# Editing a minibinder against a prolyl 4-hydroxylase domain protein

The surface covered by the binder combined a helix, neighbouring strands and loops, with a mixture of hydrophobic, polar and charged side chains. It belonged to a prolyl 4-hydroxylase alpha subunit Fe(2+) 2OG dioxygenase domain-containing protein from Alphaproteobacteria.

Target sequence: MNDILVLDHVLGEAQRQRVWEFLDQPGWKHGAYSSDRPDAPRYSYKHFAGYQRSAQEDRDPDAIGNELAMMAPVIAEVWRELLRKPLKHQMLSRCYANSMPAGVGGGVHQDSDCREHLTAIYYPQAEWCADQGGETLFFSRNVAEVIKAVVPKPDRLVVFPGTIPHVARPIYGAGDTARITLMFKTLGRRSTGIAERRR

Starting minibinder, 83 residues: MSEEEELKELKKEFIERIIQVSEQNIKLEQGNKGFNKKQRKEAYKLMDKILKKFLTGDFTLEEMRELVKKFSEMVEKYIEENK

Each candidate was built from the best design so far, called the baseline, and compared with it. All interfaces were modelled, and their effects on binding were computed rather than measured.

## Ile18Trp

With Ile18Trp, predicted binding went down. The edit put a bulky ring in the binder's first helix, but neither design could be placed reliably on the target, so contacts could not explain the loss. The starting design remained the baseline.

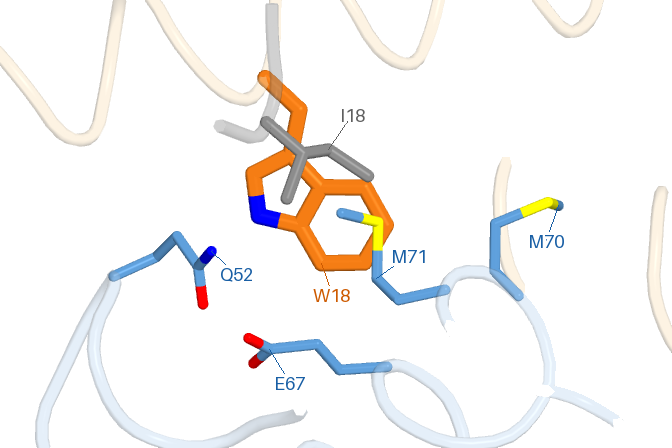
Ile18Trp, with the old side chain in gray, the new one in orange, and target Gln52, Glu67, Met70 and Met71 in blue. Throughout, dashed lines are the polar contacts of just the one model drawn; a bond that most other predictions lack is treated as absent in the text.

## Lys27Arg, Leu28Ile and Met47Lys

The candidate combining Lys27Arg, Leu28Ile and Met47Lys was predicted to be a stronger binder than the baseline. A defined binding position emerged, in which Lys47, on the binder's second helix, lay against target Gln52 and hydrogen-bonded to it, despite the like charge of target Arg53 nearby. Binder Arg27 and Ile28, on the first helix, made no consistent contact.

Lysine's amino group may have suited this polar loop better than methionine did, although its effect was not isolated. All three edits were kept.

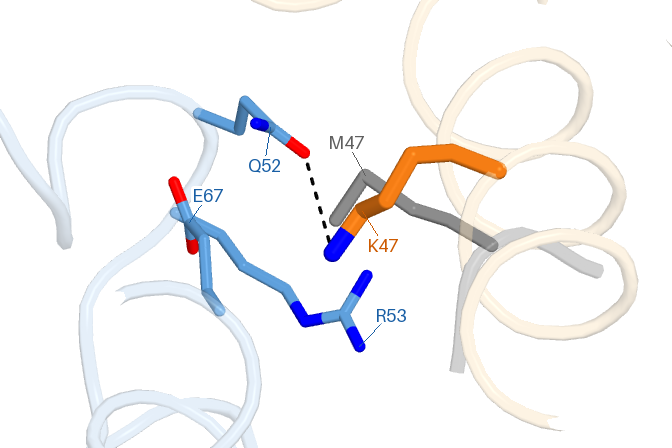
Met47Lys with target Gln52, Arg53 and Glu67.

## Ile15Lys and Glu29Gln

Introduced together, Ile15Lys and Glu29Gln were a large improvement for predicted binding. In the binder's first helix, Lys15 rested on target Met70 and Met71, as isoleucine had; lysine can offer a hydrocarbon stem while keeping its charge in water. Binder Gln29 gave up glutamate's salt bridge to target Arg198 and only grazed target Gln52.

Binder Ile18, Asn25 and Tyr44 gained packing against target Glu67, Tyr51 and Arg59, respectively. Binder Val21 lost contact with target Gln52, binder Ser22 left target Tyr51, and binder Asn25 lost its hydrogen bond to the target Gln52 backbone. Neither edit could be credited alone, and both entered the baseline.

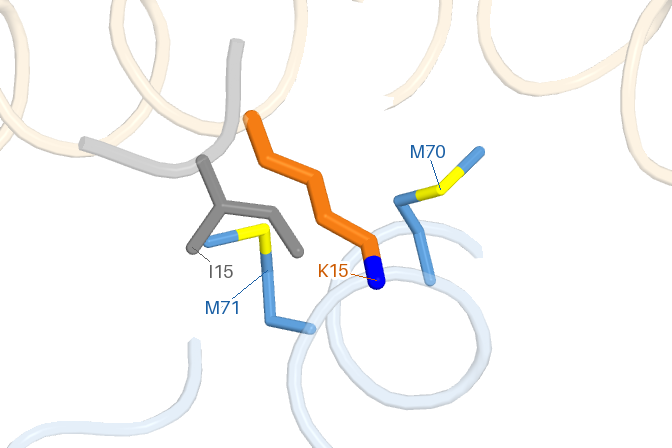
Ile15Lys with target Met70 and Met71.

## Phe54Tyr

Under Phe54Tyr, computed binding was essentially unaffected. Either ring, projecting from the binder's second helix, lay against target Met70, suggesting that the hydroxyl added little. Binder Gln29 settled against target Gln52, but the edit was not retained.

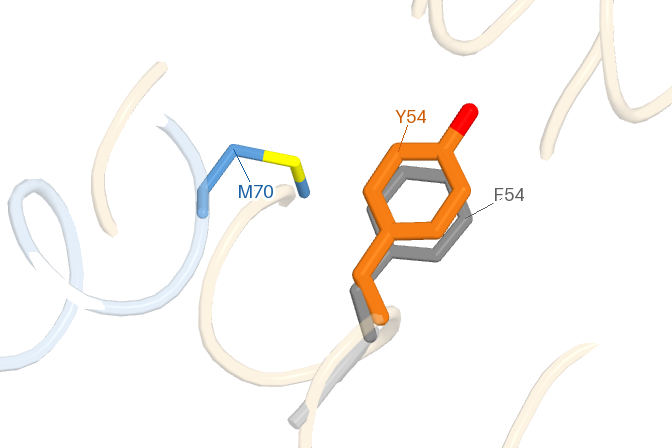
Phe54Tyr with target Met70.

## Leu51Gly

The binder bearing Leu51Gly fell far short of the baseline in predicted binding. Its second-helix leucine had touched Asn66, Glu67 and Met70 on the target helix, and with glycine no reliable complex emerged. Lost packing and glycine's tendency to loosen helices could both have contributed. Leucine stayed.

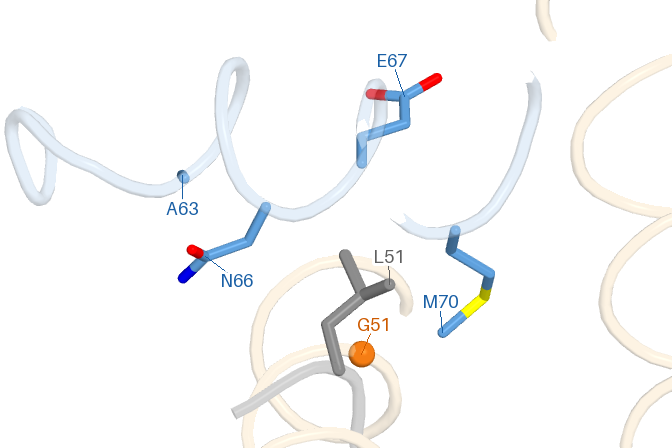
Leu51Gly with target Ala63, Asn66, Glu67 and Met70.

## Lys15Ile and Asn25Leu

When Lys15Ile and Asn25Leu were introduced, modelled binding weakened sharply. Binder Ile15 still met target Met70 and Met71, while binder position 25 switched from target Tyr51 to Gln52. Both edits replaced polar groups with hydrocarbon, and their costs could not be separated. The pair was discarded.

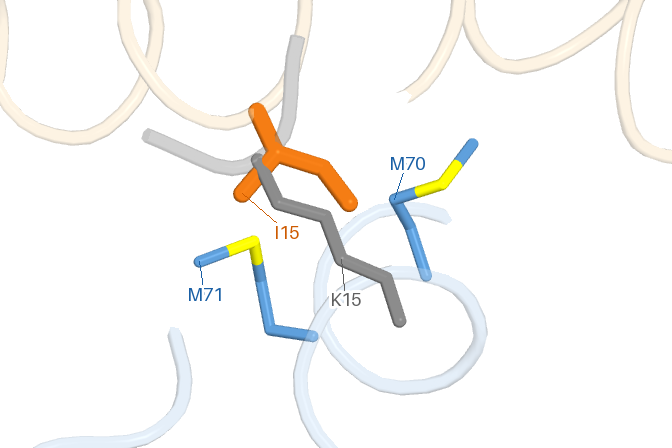
Lys15Ile with target Met70 and Met71.

## Phe54Ile

With Phe54Ile, expected binding went down. Isoleucine still reached target Met70, but a branched side chain probably matched methionine less well than an aromatic face, which can interact favorably with sulfur. The baseline kept phenylalanine.

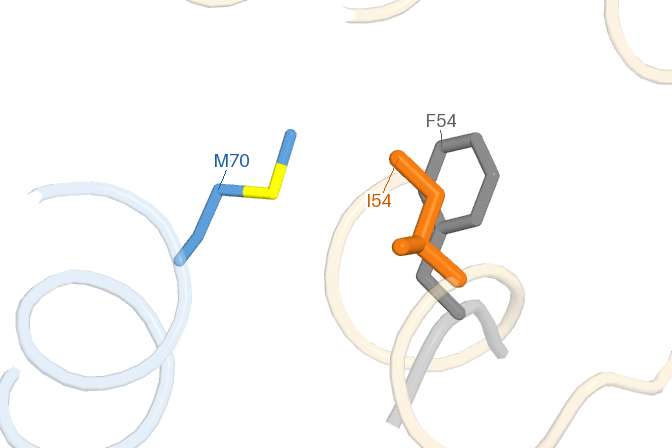
Phe54Ile with target Met70.

## Ile19Glu

The Ile19Glu candidate was the stronger binder in the prediction. This first-helix position stayed against target Met71, and binder Gln29 gained packing against target Gln52. Glutamate may have preserved the contact through its carbon stem while presenting a more suitable tip to water, though the contacts did not establish this. The edit was carried forward.

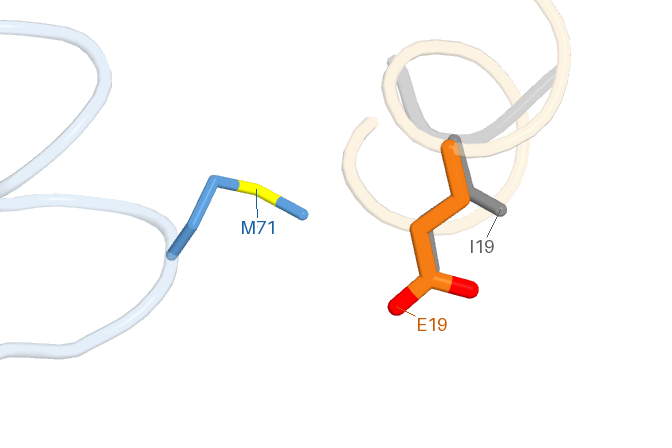
Ile19Glu with target Met71.

## Ile18Leu

Ile18Leu was a large setback for predicted binding. Isoleucine had touched target Glu67 and Met71, whereas leucine kept only Met71, and the binder shifted. Binder Glu19 left target Met71, binder Ser22 lost its hydrogen bond to target His47, and binder Ile26 moved from target Tyr45 to His47.

New contacts from binder Asn25 to the target Tyr51 backbone and from binder Tyr44 to target Gln52 did not compensate. Because leucine and isoleucine are isomers, shape appeared to matter here beyond hydrophobicity. Isoleucine was retained.

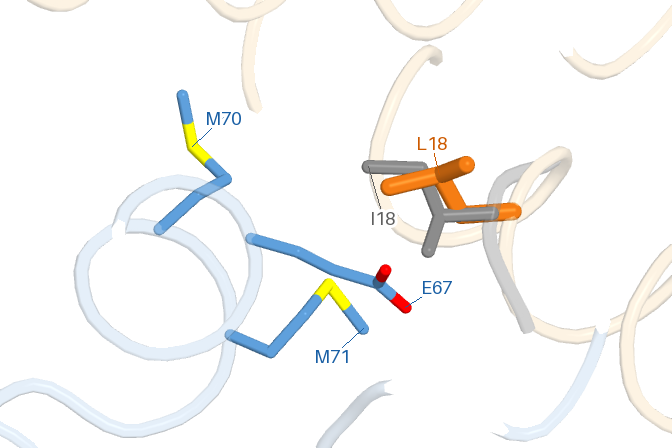
Ile18Leu with target Glu67, Met70 and Met71.

## Asn32Lys

Under Asn32Lys, modelled binding was about the same. Neither side chain in this binder loop engaged the target consistently, which probably explained why the added charge mattered little. The baseline stood.

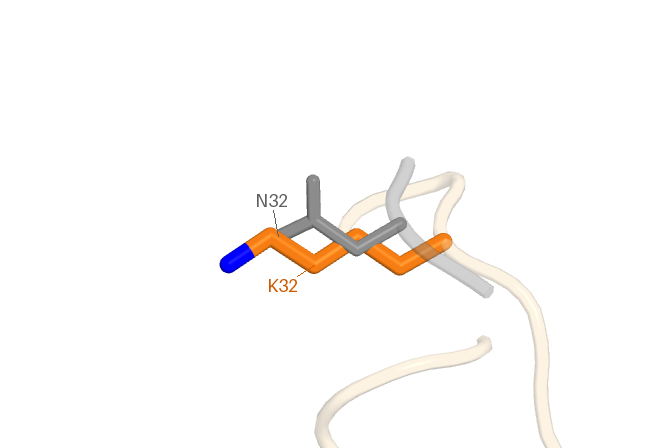
Asn32Lys, with no target residue close enough to be drawn.

## Phe54Gln

The binder bearing Phe54Gln was predicted to underperform the baseline by a wide margin. Glutamine scarcely reached target Met70, and a new contact between binder Ile26 and target His47 did not offset the loss. The position thus seemed to prefer an aromatic ring, with isoleucine a poorer substitute and polar glutamine poorer still. The edit was dropped.

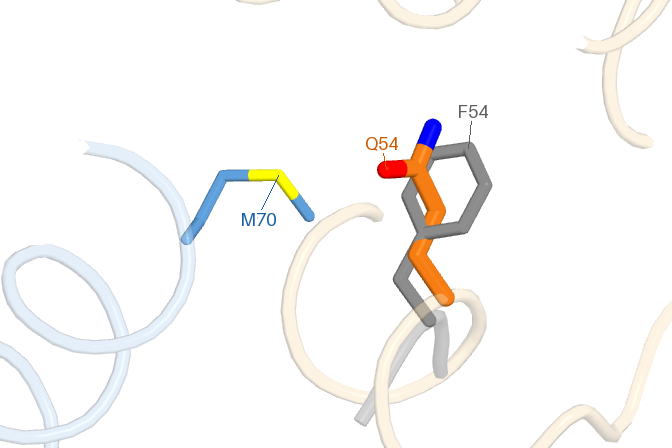
Phe54Gln with target Met70.

## Asn25Met

When Asn25Met was introduced, computed binding stayed about the same. Methionine lay against target Tyr51 as asparagine had, and binder Lys47 gained a hydrogen bond to that tyrosine. Greater hydrophobicity brought no evident advantage at this first-helix site, and asparagine stayed.

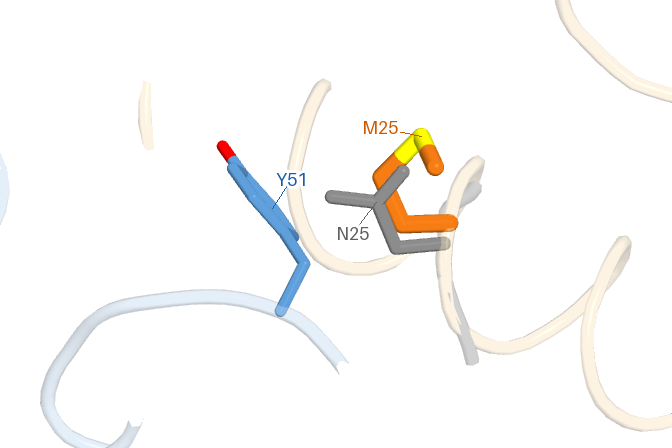
Asn25Met with target Tyr51.

## Lys15Leu, Gln29Asn and Asp48Ile

With Lys15Leu, Gln29Asn and Asp48Ile, predicted binding fell steeply. In the baseline, binder Lys15 had met target Met70 and Met71, binder Gln29 had touched target Gln52, and Asp48 on the binder's second helix had formed a salt bridge with target Arg59. The candidate could no longer be positioned with confidence. Losing the charge pair was a plausible cause, but any of the edits could have contributed, and none was kept.

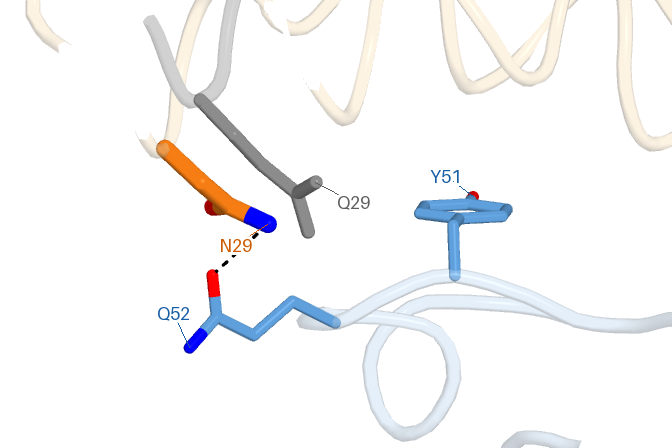
Gln29Asn with target Tyr51 and Gln52.

## Glu19Arg, Ser22Thr and Leu55Val

The candidate with Glu19Arg, Ser22Thr and Leu55Val was expected to be the weaker binder. Binder Arg19 and Val55 maintained contact with target Met71 and Asn66, respectively, but binder Thr22 touched target His47 without serine's hydrogen bond.

The binder shifted, bringing its Ile26 and Gln29 against target Tyr51. Its Gln29 left target Gln52, and its Tyr44 exchanged packing against target Tyr51 and Arg59 for a hydrogen bond to the target Gln52 backbone. No single edit could be blamed, and the baseline stood.

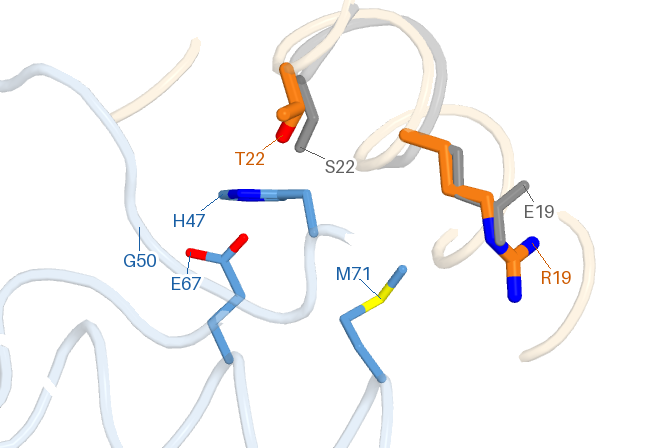
Ser22Thr and Glu19Arg with target His47, Gly50, Glu67 and Met71.

## Lys15Arg

Introduced alone, Lys15Arg was a setback for modelled binding. Arginine preserved the contacts with target Met70 and Met71 and added a hydrogen bond to the Met70 backbone, while binder Gln29 lost its packing against target Gln52. Positive charge alone was apparently insufficient, and the broader arginine tip may have fitted less well. Lysine stayed.

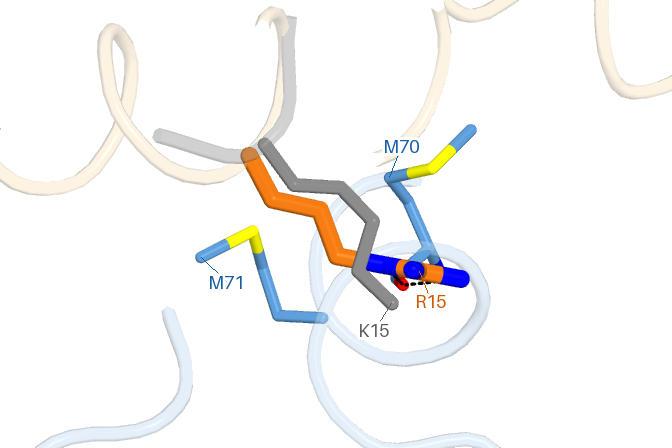
Lys15Arg with target Met70 and Met71.

## Leu55Ala

Under Leu55Ala, predicted binding was better. Leucine on the binder's second helix had rested against target Asn66, which alanine only brushed, while binder Asp48 gained contact with target Ala63. Removing bulk may have let the helices settle together more comfortably. The edit joined the baseline.

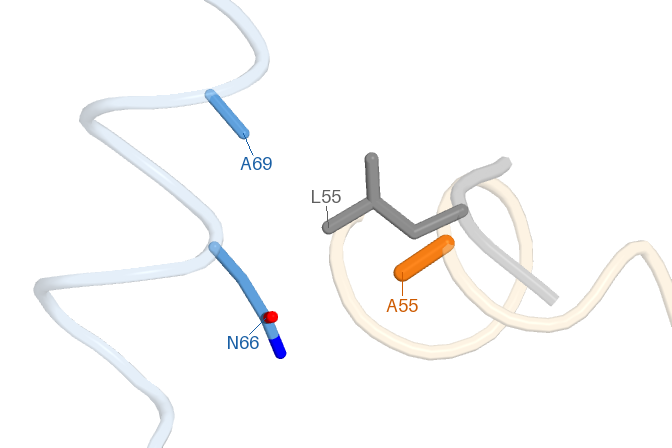
Leu55Ala with target Asn66 and Ala69.

## Lys15Met, Glu23Tyr and Phe54Leu

The binder bearing Lys15Met, Glu23Tyr and Phe54Leu underperformed the baseline in computed binding. Binder Met15 still touched target Met70 and Met71, but tyrosine at first-helix position 23 abolished a salt bridge with target Lys29. Binder Leu54 hardly reached target Met70, and binder Lys11 lost it, although binder Ile26 gained target His47. The missing charge pair and thinner methionine coverage were both plausible causes. These edits were discarded.

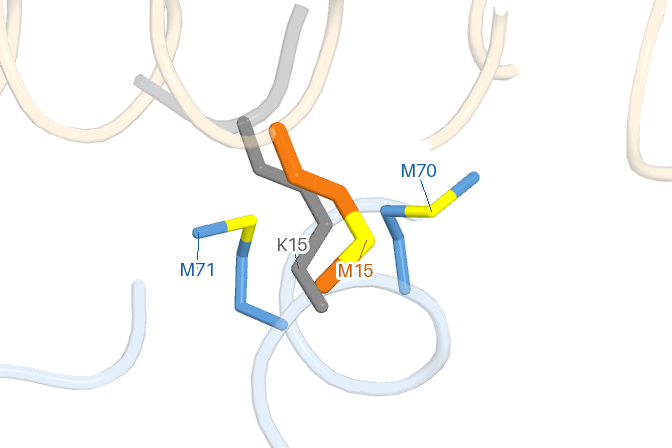
Lys15Met with target Met70 and Met71.

## The final design and what the target favored

The best design was the Leu55Ala candidate, which also carried Ile15Lys, Ile19Glu, Lys27Arg, Leu28Ile, Glu29Gln and Met47Lys. It had a confidently modelled interface and was predicted to bind far better than the start.

Final sequence: MSEEEELKELKKEFKERIEQVSEQNIRIQQGNKGFNKKQRKEAYKLKDKILKKFATGDFTLEEMRELVKKFSEMVEKYIEENK

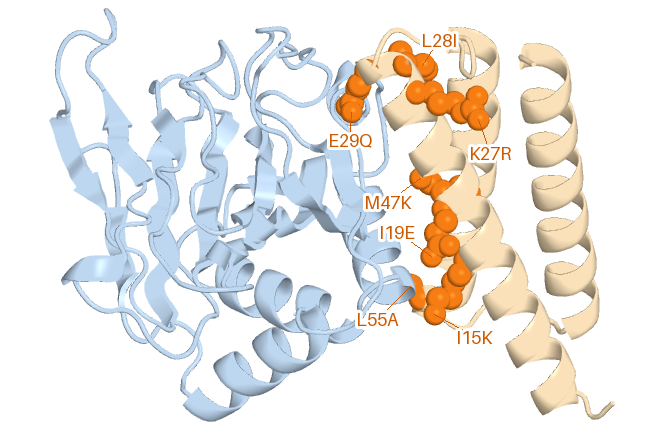
The final complex, with the target in pale blue, the binder in pale orange, and side chains differing from the start as orange spheres.

The predictions favored closely fitted packing around target Met70 and Met71. On the binder, this meant isoleucine at 18, leucine at 51 and an aromatic ring at 54, supported by Lys11, Phe14, Lys15 and Glu19, with a small alanine at 55.

Polar contacts surrounded this patch. Binder Glu23, Lys47, Asp48 and Lys52 formed salt bridges with target Lys29, Glu67, Arg59 and Asp60, respectively, while binder Ser22 and Tyr44 hydrogen-bonded to target His47 and Tyr51. Their individual contributions were not isolated.

The predictions argued against reshaping binder position 18, placing glycine at 51, removing the ring at 54 or using arginine at 15. They favored keeping the surrounding polar contacts and choosing side chains for their fit, since extra bulk or hydrophobicity offered no dependable gain.